Engineer: The target is dynein light chain from Aphanomyces, possibly a single domain of it: MTTRENNKQLETDMDEHGDMKSDVLNQAAVAMEQFSEEKEISKHLKTWLEEKYGPTWHCIVGSEYKTSFTYESKNFIKFNVGKKCITLFRHS

The starting nanobody, numbered sequentially along its chain, is: QLQLVESGGGLVQAGGSMRLSCAASRNIRLYTMGWHRQAPGKQRELVAKIIVQYTYHADSVKGRFTISRDNTKNTVYLQMNSLKVEDTAVYYCAARDMASNEDYWGQGTQVTVSS

The two are predicted to dock like this:
Amino acid sequence: MTTRENNKQLETDMDEHGDMKSDVLNQAAVAMEQFSEEKEISKHLKTWLEEKYGPTWHCIVGSEYKTSFTYESKNFIKFNVGKKCITLFRHS
Amino acid sequence: QLQLVESGGGLVQAGGSMRLSCAASRNIRLYTMGWHRQAPGKQRELVAKIIVQYTYHADSVKGRFTISRDNTKNTVYLQMNSLKVEDTAVYYCAARDMASNEDYWGQGTQVTVSS
């Protein structure tokens, strides 16, 4: 309960025991350090995921937004790093 | 080279509390930080980790242990409450470089919980 309060901003169906969730969070932090523009952050994350896990990934980076999309099961994550909200999902 | 030094371990009675600290030799902003433990005759296991602002705690410690970090002090903490005899172990601070995936470990600190 209290140990999950910081995780309320993390929405995902990725496997808890797999590497994908940790990889995404780590690469988001790296991308935020490397790029200032949201477009470059989204491009880096999409490209990185596609290289490691295969096509086809989509990435949205912004401050506040609402979305509706279909995604392949176990391939969705939405989270915050600082003030930016990052959404990644896989769907061809 | 990132170096990690644990402190705060020792002897504590069951039901008690203890806070472990892990001081890092450099900025830890782009590291995944965690605590592992190894009881005698057991394999080392993940206790808790913190990735960016998100935390994970093993089921065996949920509600009792809390990982936190202070990036301005390059320090990671493990607050351990409601300690049990089965929490007795050597506790290791661990870091993984987010870019390279290289792992770094502290030397460990002994925690002994007596009934």

Analyst: All structures and binding outcomes here are computed predictions, not measurements.

Engineer: What happens to binding when the nanobody carries Ile51Ser?

Analyst: Predicted binding deteriorates sharply. Ile51, in CDR2, rests against the target's Ser22 and Leu25. Serine gives no reliable pose, perhaps because it is too small and polar to cover that helical surface.

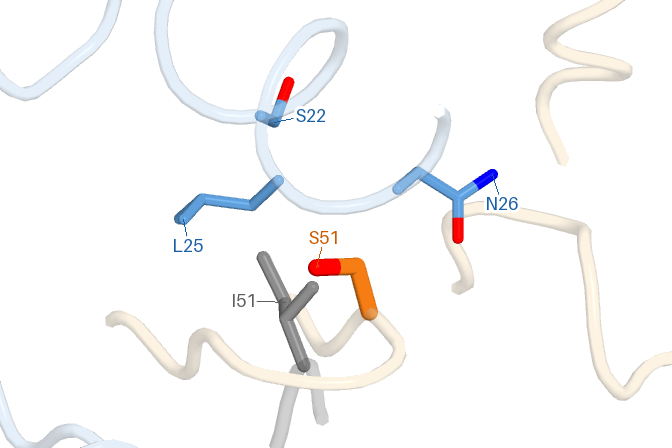
Ile51Ser beside target Ser22, Leu25 and Asn26, with the old side chain gray, the new one orange and target residues blue. Here and below, any dashes link polar atoms that lie close in one sampled model; the discussion ignores those that don't recur across predictions.

Engineer: Does Gln53Tyr leave binding better or worse?

Analyst: Far worse, by prediction. Gln53 in CDR2 hydrogen-bonds to target Gln9. The variant cannot be placed confidently, so a poor fit for the bulky ring is only an inference.

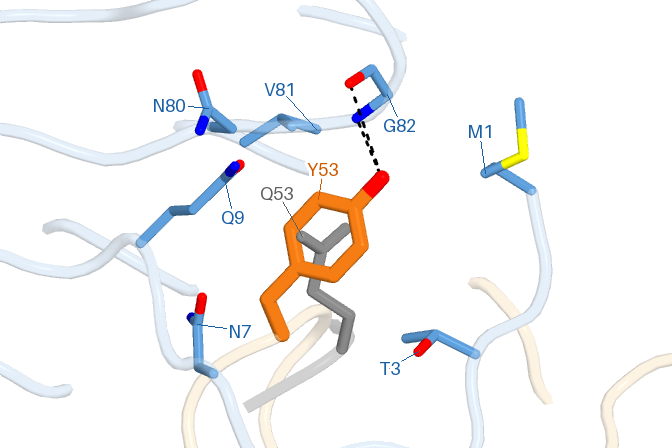
Gln53Tyr near target Asn7, Gln9 and Asn80.

Engineer: Does the Tyr54Gln variant hold the target more tightly?

Analyst: Seemingly not; its modelled grip loosens greatly. Tyr54 in CDR2 lies against target Asn7, Gln9, Leu10, Leu25 and Phe79, and hydrogen-bonds to the Asn80 backbone. Glutamine yields no convincing pose and probably cannot fill this partly hydrophobic site.

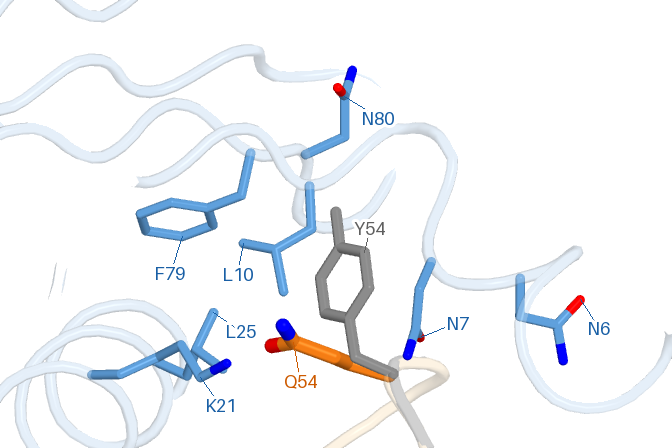
Tyr54Gln laid onto the earlier pose, with target Leu10, Leu25 and Phe79.

Engineer: Could Leu30Ile boost binding?

Analyst: No, it is predicted to reduce it. Leu30 in CDR1 meets target Ala29 and Glu33, while isoleucine leaves the pose uncertain. The two are equally large, which suggests that branching matters.

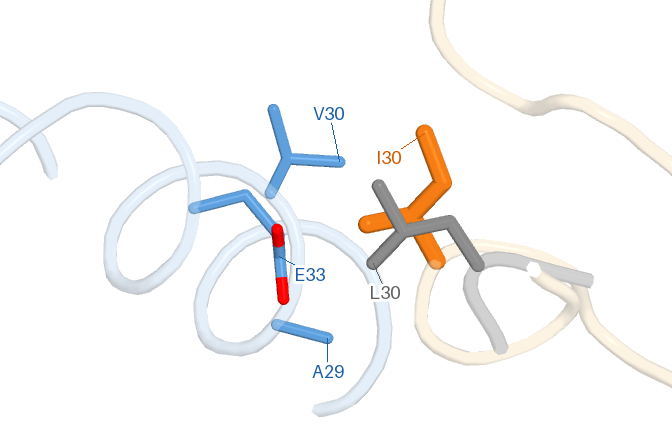
Leu30Ile beside target Ala29, Val30 and Glu33.

Engineer: How would Tyr54Ser change the interaction?

Analyst: It is expected to weaken it severely. No dependable pose emerges, and serine presumably falls short of target Leu10, Leu25 and Phe79, which the ring reaches.

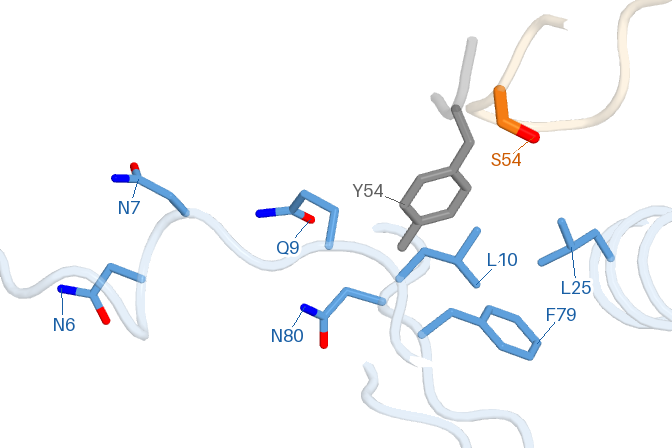
Tyr54Ser with target Leu10, Leu25 and Phe79.

Engineer: Tell me if Ala99Arg compromises binding.

Analyst: It doesn't; predicted binding strengthens greatly. Ala99 in CDR3 only grazes target Val30, whereas arginine lies against it, probably thanks to its length. Binder Gln53 also gains a hydrogen bond to the target's Asn80 backbone, while binder Tyr54 loses touch with target Asn7. This variant replaces the start as the working design.

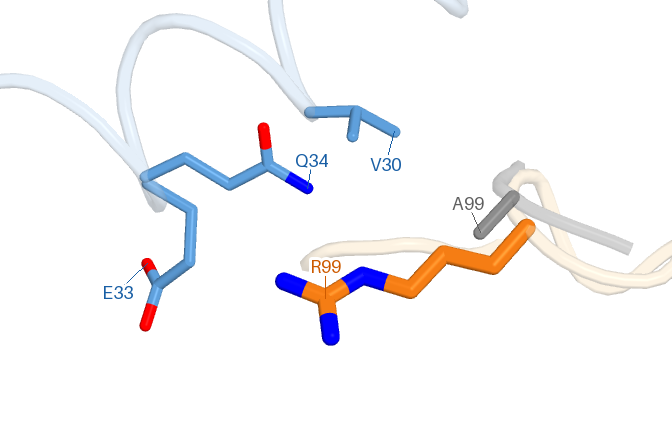
Ala99Arg near target Val30, Glu33 and Gln34.

Engineer: What happens with Arg29Lys/Met98Thr/Arg99Phe?

Analyst: Computed binding deteriorates badly. Lys29 in CDR1 preserves the salt bridge to target Glu33. In CDR3, Thr98 meets target Asp23 instead of Asn26 and Ala29, and Phe99 gives up target Val30 without finding a stable partner. Binder Lys49 gains a salt bridge and backbone hydrogen bond with target Glu16, but binder Leu30 leaves target Glu33. Disturbed CDR3 packing is a plausible cause, though no mutation can be blamed alone.

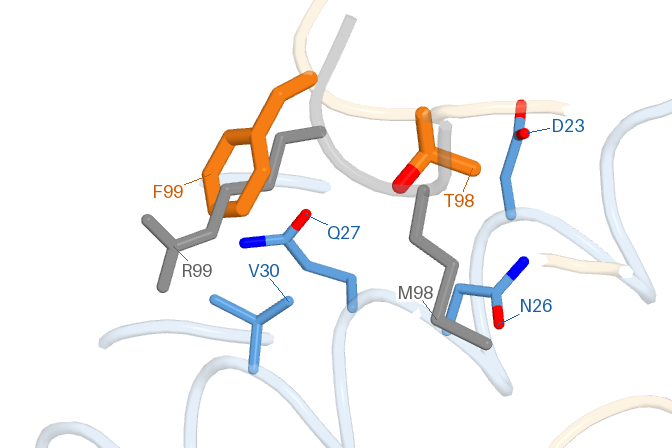
Met98Thr/Arg99Phe with target Asp23, Asn26 and Val30, the old binder laid onto the new pose.

Engineer: Is Val52Lys better or worse than the working design?

Analyst: Much worse, in the prediction. Val52 in CDR2 skims target Leu25, Ala29 and Val81. Lysine reaches Ala29, but binder Met98 loses that contact, and binder Tyr54 and Thr55 lose target Asn6 and Thr3, respectively. A charge probably suits this nonpolar patch poorly.

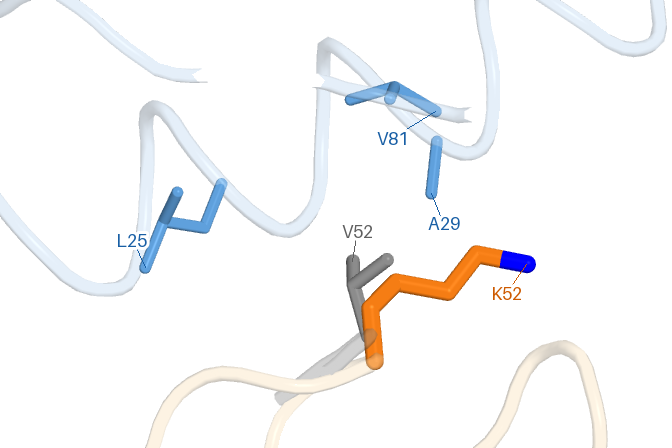
Val52Lys with target Leu25, Ala29 and Val81.

Engineer: Does the Arg99Tyr variant hold on more tightly?

Analyst: Seemingly not; its predicted grip loosens. Both side chains touch target Val30, so the contacts don't explain the drop. Arginine's flexibility, or its charge near target Glu33, may matter.

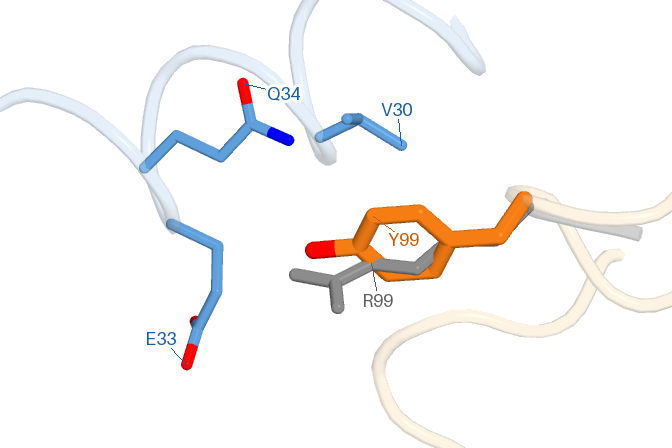
Arg99Tyr near target Val30, Glu33 and Gln34.

Engineer: Could Leu30Phe boost affinity?

Analyst: No, modelled affinity falls steeply. Phenylalanine still meets target Ala29 and Glu33, but the salt bridge to Glu33 passes from binder Arg29 to Arg99, and binder Tyr54 regains target Asn7. The larger ring may force an unfavorable rearrangement along the helix.

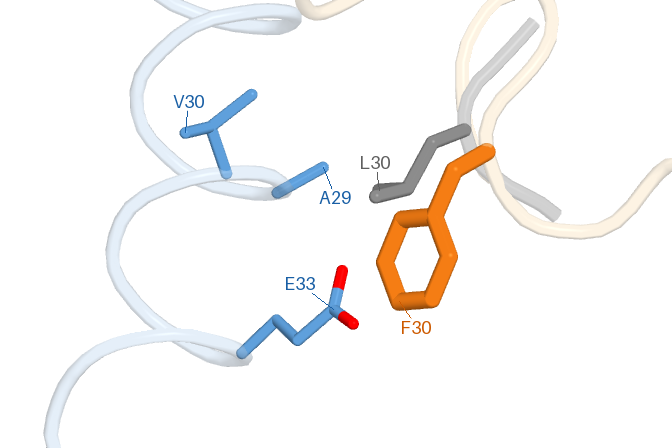
Leu30Phe beside target Ala29, Val30 and Glu33.

Engineer: How would Thr55Asn change the interaction?

Analyst: It is predicted to weaken it. This CDR2 position keeps its contact with target Thr3 and its backbone hydrogen bond to target Asn7, but loses a second hydrogen bond to Asn7. Binder Gln53 and Tyr54 also lose target Asn6 and Gln9, respectively. Those losses apparently outweigh binder Val52 settling against target Leu25 and Gln53 bonding to the target's Gly82 backbone.

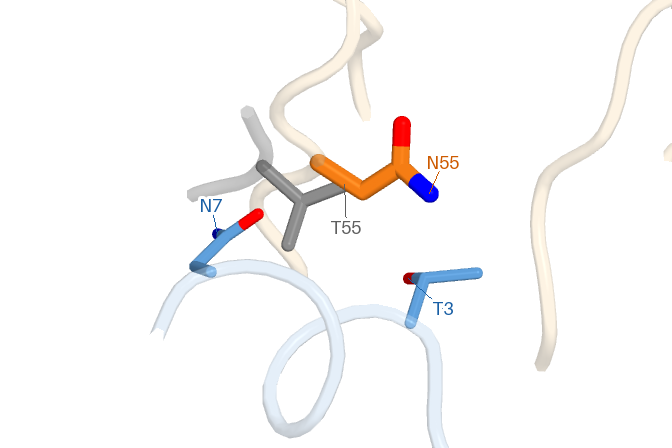
Thr55Asn with target Thr3 and Asn7.

Engineer: Tell me if Leu30Ile/Lys49Ser/His57Asn compromises binding.

Analyst: Yes, predicted binding is heavily compromised, with no trustworthy pose. Beforehand, Leu30 meets target Ala29 and Glu33, and in CDR2 Lys49 hydrogen-bonds to target Ser22 while His57 brushes target Thr3. Leu30Ile is unfavorable alone, but the other two mutations' shares can't be separated.

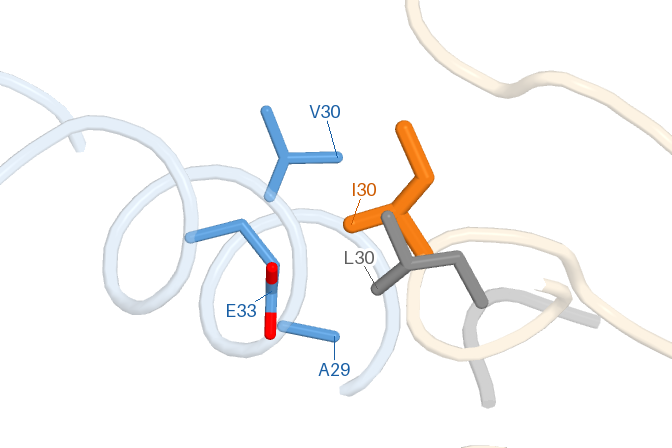
Leu30Ile with target Ala29, Val30 and Glu33.

Engineer: What happens when the binder carries Thr32Gln/Gln53Ser/Arg99Met?

Analyst: Binding is expected to deteriorate greatly. Thr32 in CDR1 hydrogen-bonds to target Asn26, Gln53 engages target Asn6 and the Asn80 backbone, and Arg99 leans on target Val30. With all three loops altered the pose is unresolved, and no single cause stands out.

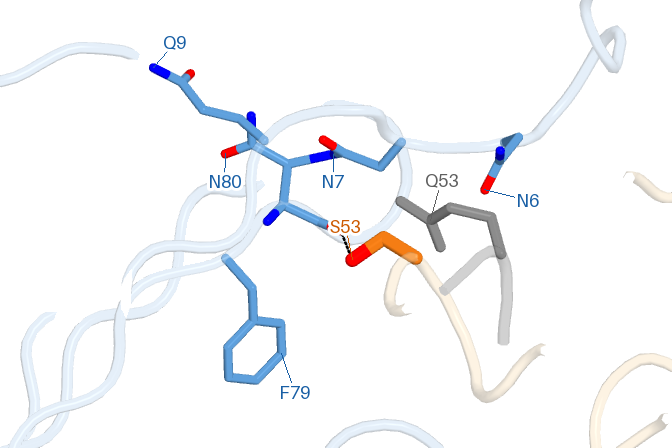
Gln53Ser near target Asn6, Gln9 and Asn80.

Engineer: Does Tyr56Asp leave binding better or worse?

Analyst: Better, by prediction. Tyr56 in CDR2 lies against Glu16 and His17 in a target loop. Aspartate keeps the His17 contact and adds a hydrogen bond to it. The binder's framework Asp59 also bonds to His17, and binder Ile51 gains target Asn26. Both aspartates sit near the target's negative Glu16, but the gains seem to outweigh that repulsion. Asp56 joins the working design.

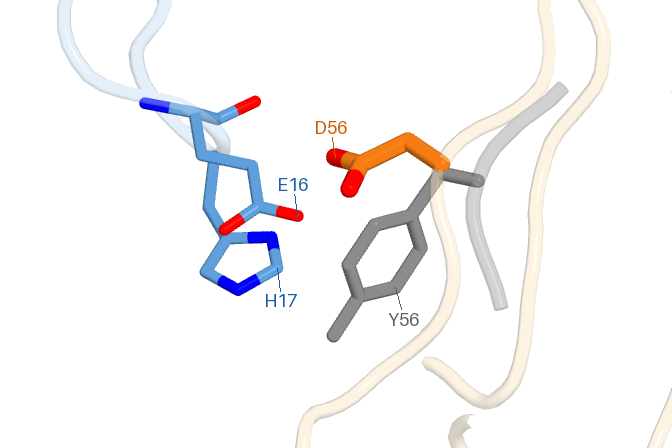
Tyr56Asp beside target Glu16 and His17.

Engineer: Does the Arg29Tyr/Val52Ile/Tyr54Phe variant hold on more tightly?

Analyst: Seemingly yes; its computed grip tightens. Tyr29 replaces the salt bridge to target Glu33 with packing, and Ile52 sits against target Ala29 and Val81, which valine only skims. Phe54 keeps target Gln9, Leu10, Leu25 and Phe79, but loses Asn6, Asn7 and the Asn80 hydrogen bond. Binder Gln53 loses target Asn6, and binder Thr55 loses target Thr3 and its backbone bond to Asn7. Better nonpolar packing may compensate, though no mutation earns the credit alone. All three enter the working design.

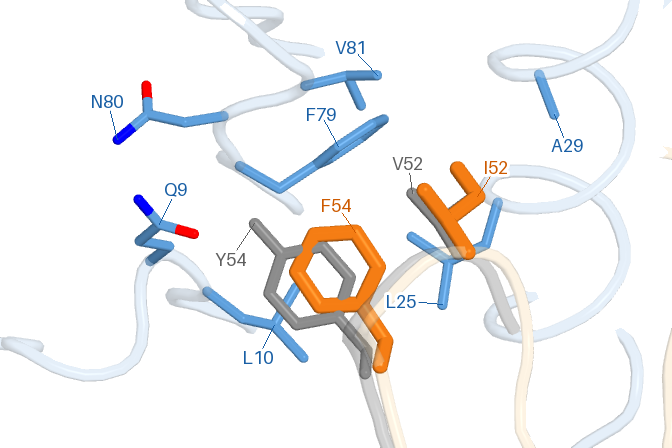
Val52Ile/Tyr54Phe with target Leu10, Leu25, Ala29, Phe79 and Val81.

Engineer: Could Phe54Ala boost binding?

Analyst: No, predicted binding drops sharply. Alanine removes the ring that meets target Gln9, Leu10, Leu25 and Phe79, and no firm pose remains. Together with the glutamine and serine variants, this suggests that the site needs aromatic bulk.

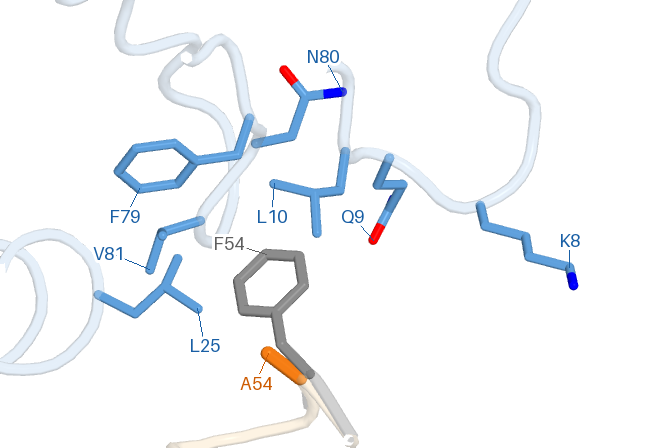
Phe54Ala laid onto the earlier pose, with target Gln9, Leu10, Leu25 and Phe79.

Engineer: How would Gln53Asn change the interaction?

Analyst: It is predicted to change little. The shorter amide loses the hydrogen bonds to target Gln9 and the Asn80 backbone and makes no lasting contact, so the contacts don't explain the tolerance. The working design keeps Gln53.

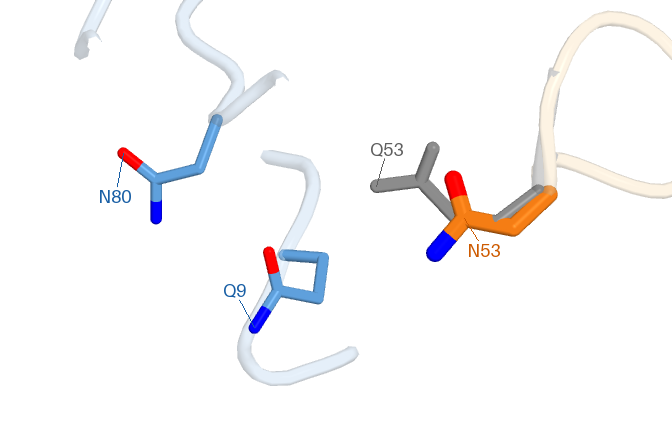
Gln53Asn with target Gln9 and Asn80.

Engineer: Tell me if His57Thr compromises binding.

Analyst: No, modelled binding is intact at about the same level. Either residue only brushes target His17, so the position probably contributes little. His57 stays.

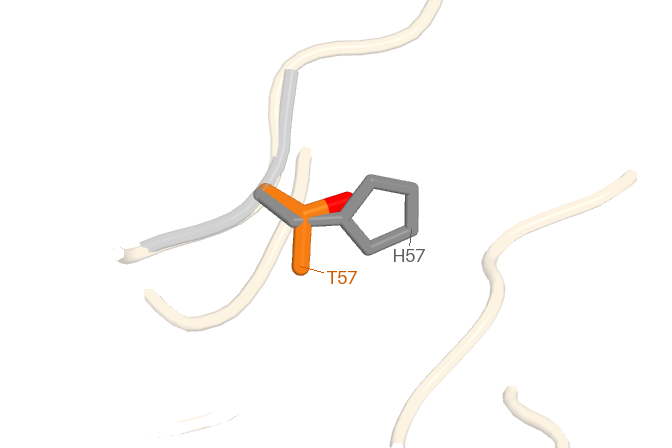
His57Thr, with no target residue near enough to draw.

Engineer: What happens to binding with Ile52Leu?

Analyst: It is expected to stay level. Leucine meets target Ala29 and Val81 just as isoleucine does, suggesting that this patch accepts either shape. Ile52 stays.

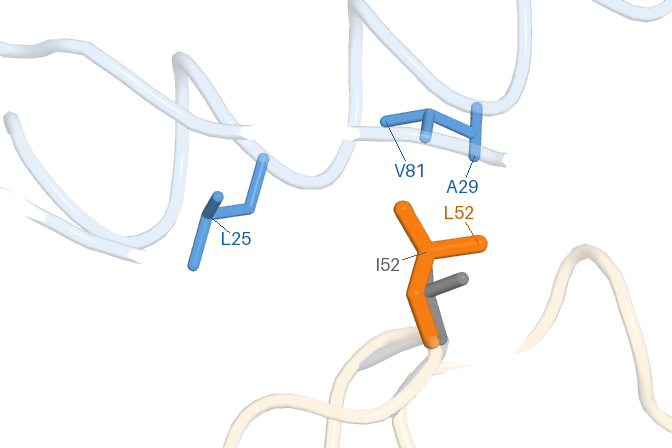
Ile52Leu with target Leu25, Ala29 and Val81.

Engineer: Which design comes out best overall?

Analyst: The one carrying Arg29Tyr/Val52Ile/Tyr54Phe/Tyr56Asp/Ala99Arg, which has a confidently modelled interface and far better predicted binding than the start: QLQLVESGGGLVQAGGSMRLSCAASRNIYLYTMGWHRQAPGKQRELVAKIIIQFTDHADSVKGRFTISRDNTKNTVYLQMNSLKVEDTAVYYCAARDMRSNEDYWGQGTQVTVSS

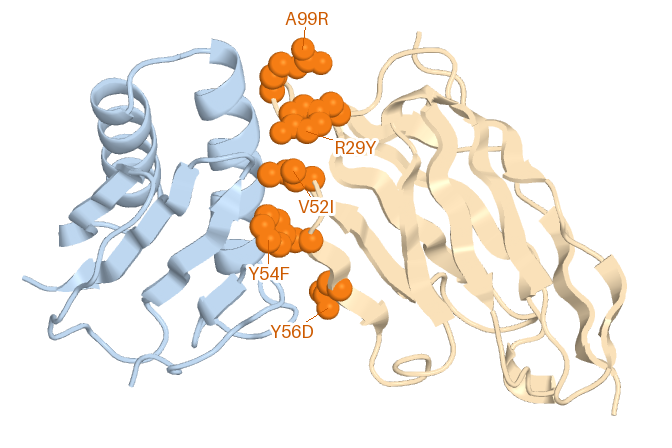
The final complex, with the target pale blue, the binder pale orange and side chains that differ from the start as orange spheres.

Engineer: What does this target want from a binder?

Analyst: The predictions favor a hydrophobic center in CDR2. That means an aromatic ring at binder position 54 against target Leu10, Leu25 and Phe79, isoleucine at 51 against target Ser22, Leu25 and Asn26, and isoleucine or leucine at 52 against target Ala29 and Val81.

Along the target helix they favor binder Leu30 and Arg99, although Arg99 is not among the final design's clear contacts. Binder Tyr29 and Met98 add packing, and Thr32 and Lys49 add hydrogen bonds, but none of those four positions is varied alone. At the target loop, binder Asp56 is favored over tyrosine and joins Asp59 in bonding to target His17, while binder Lys62 forms a salt bridge with target Glu16. The predictions also favor keeping threonine at binder position 55, and accept either amide at 53 and histidine or threonine at 57.

They disfavor small or polar nonaromatic residues at 54, serine at 51, lysine at 52, asparagine at 55, tyrosine at 53 or 99, and isoleucine or phenylalanine at 30.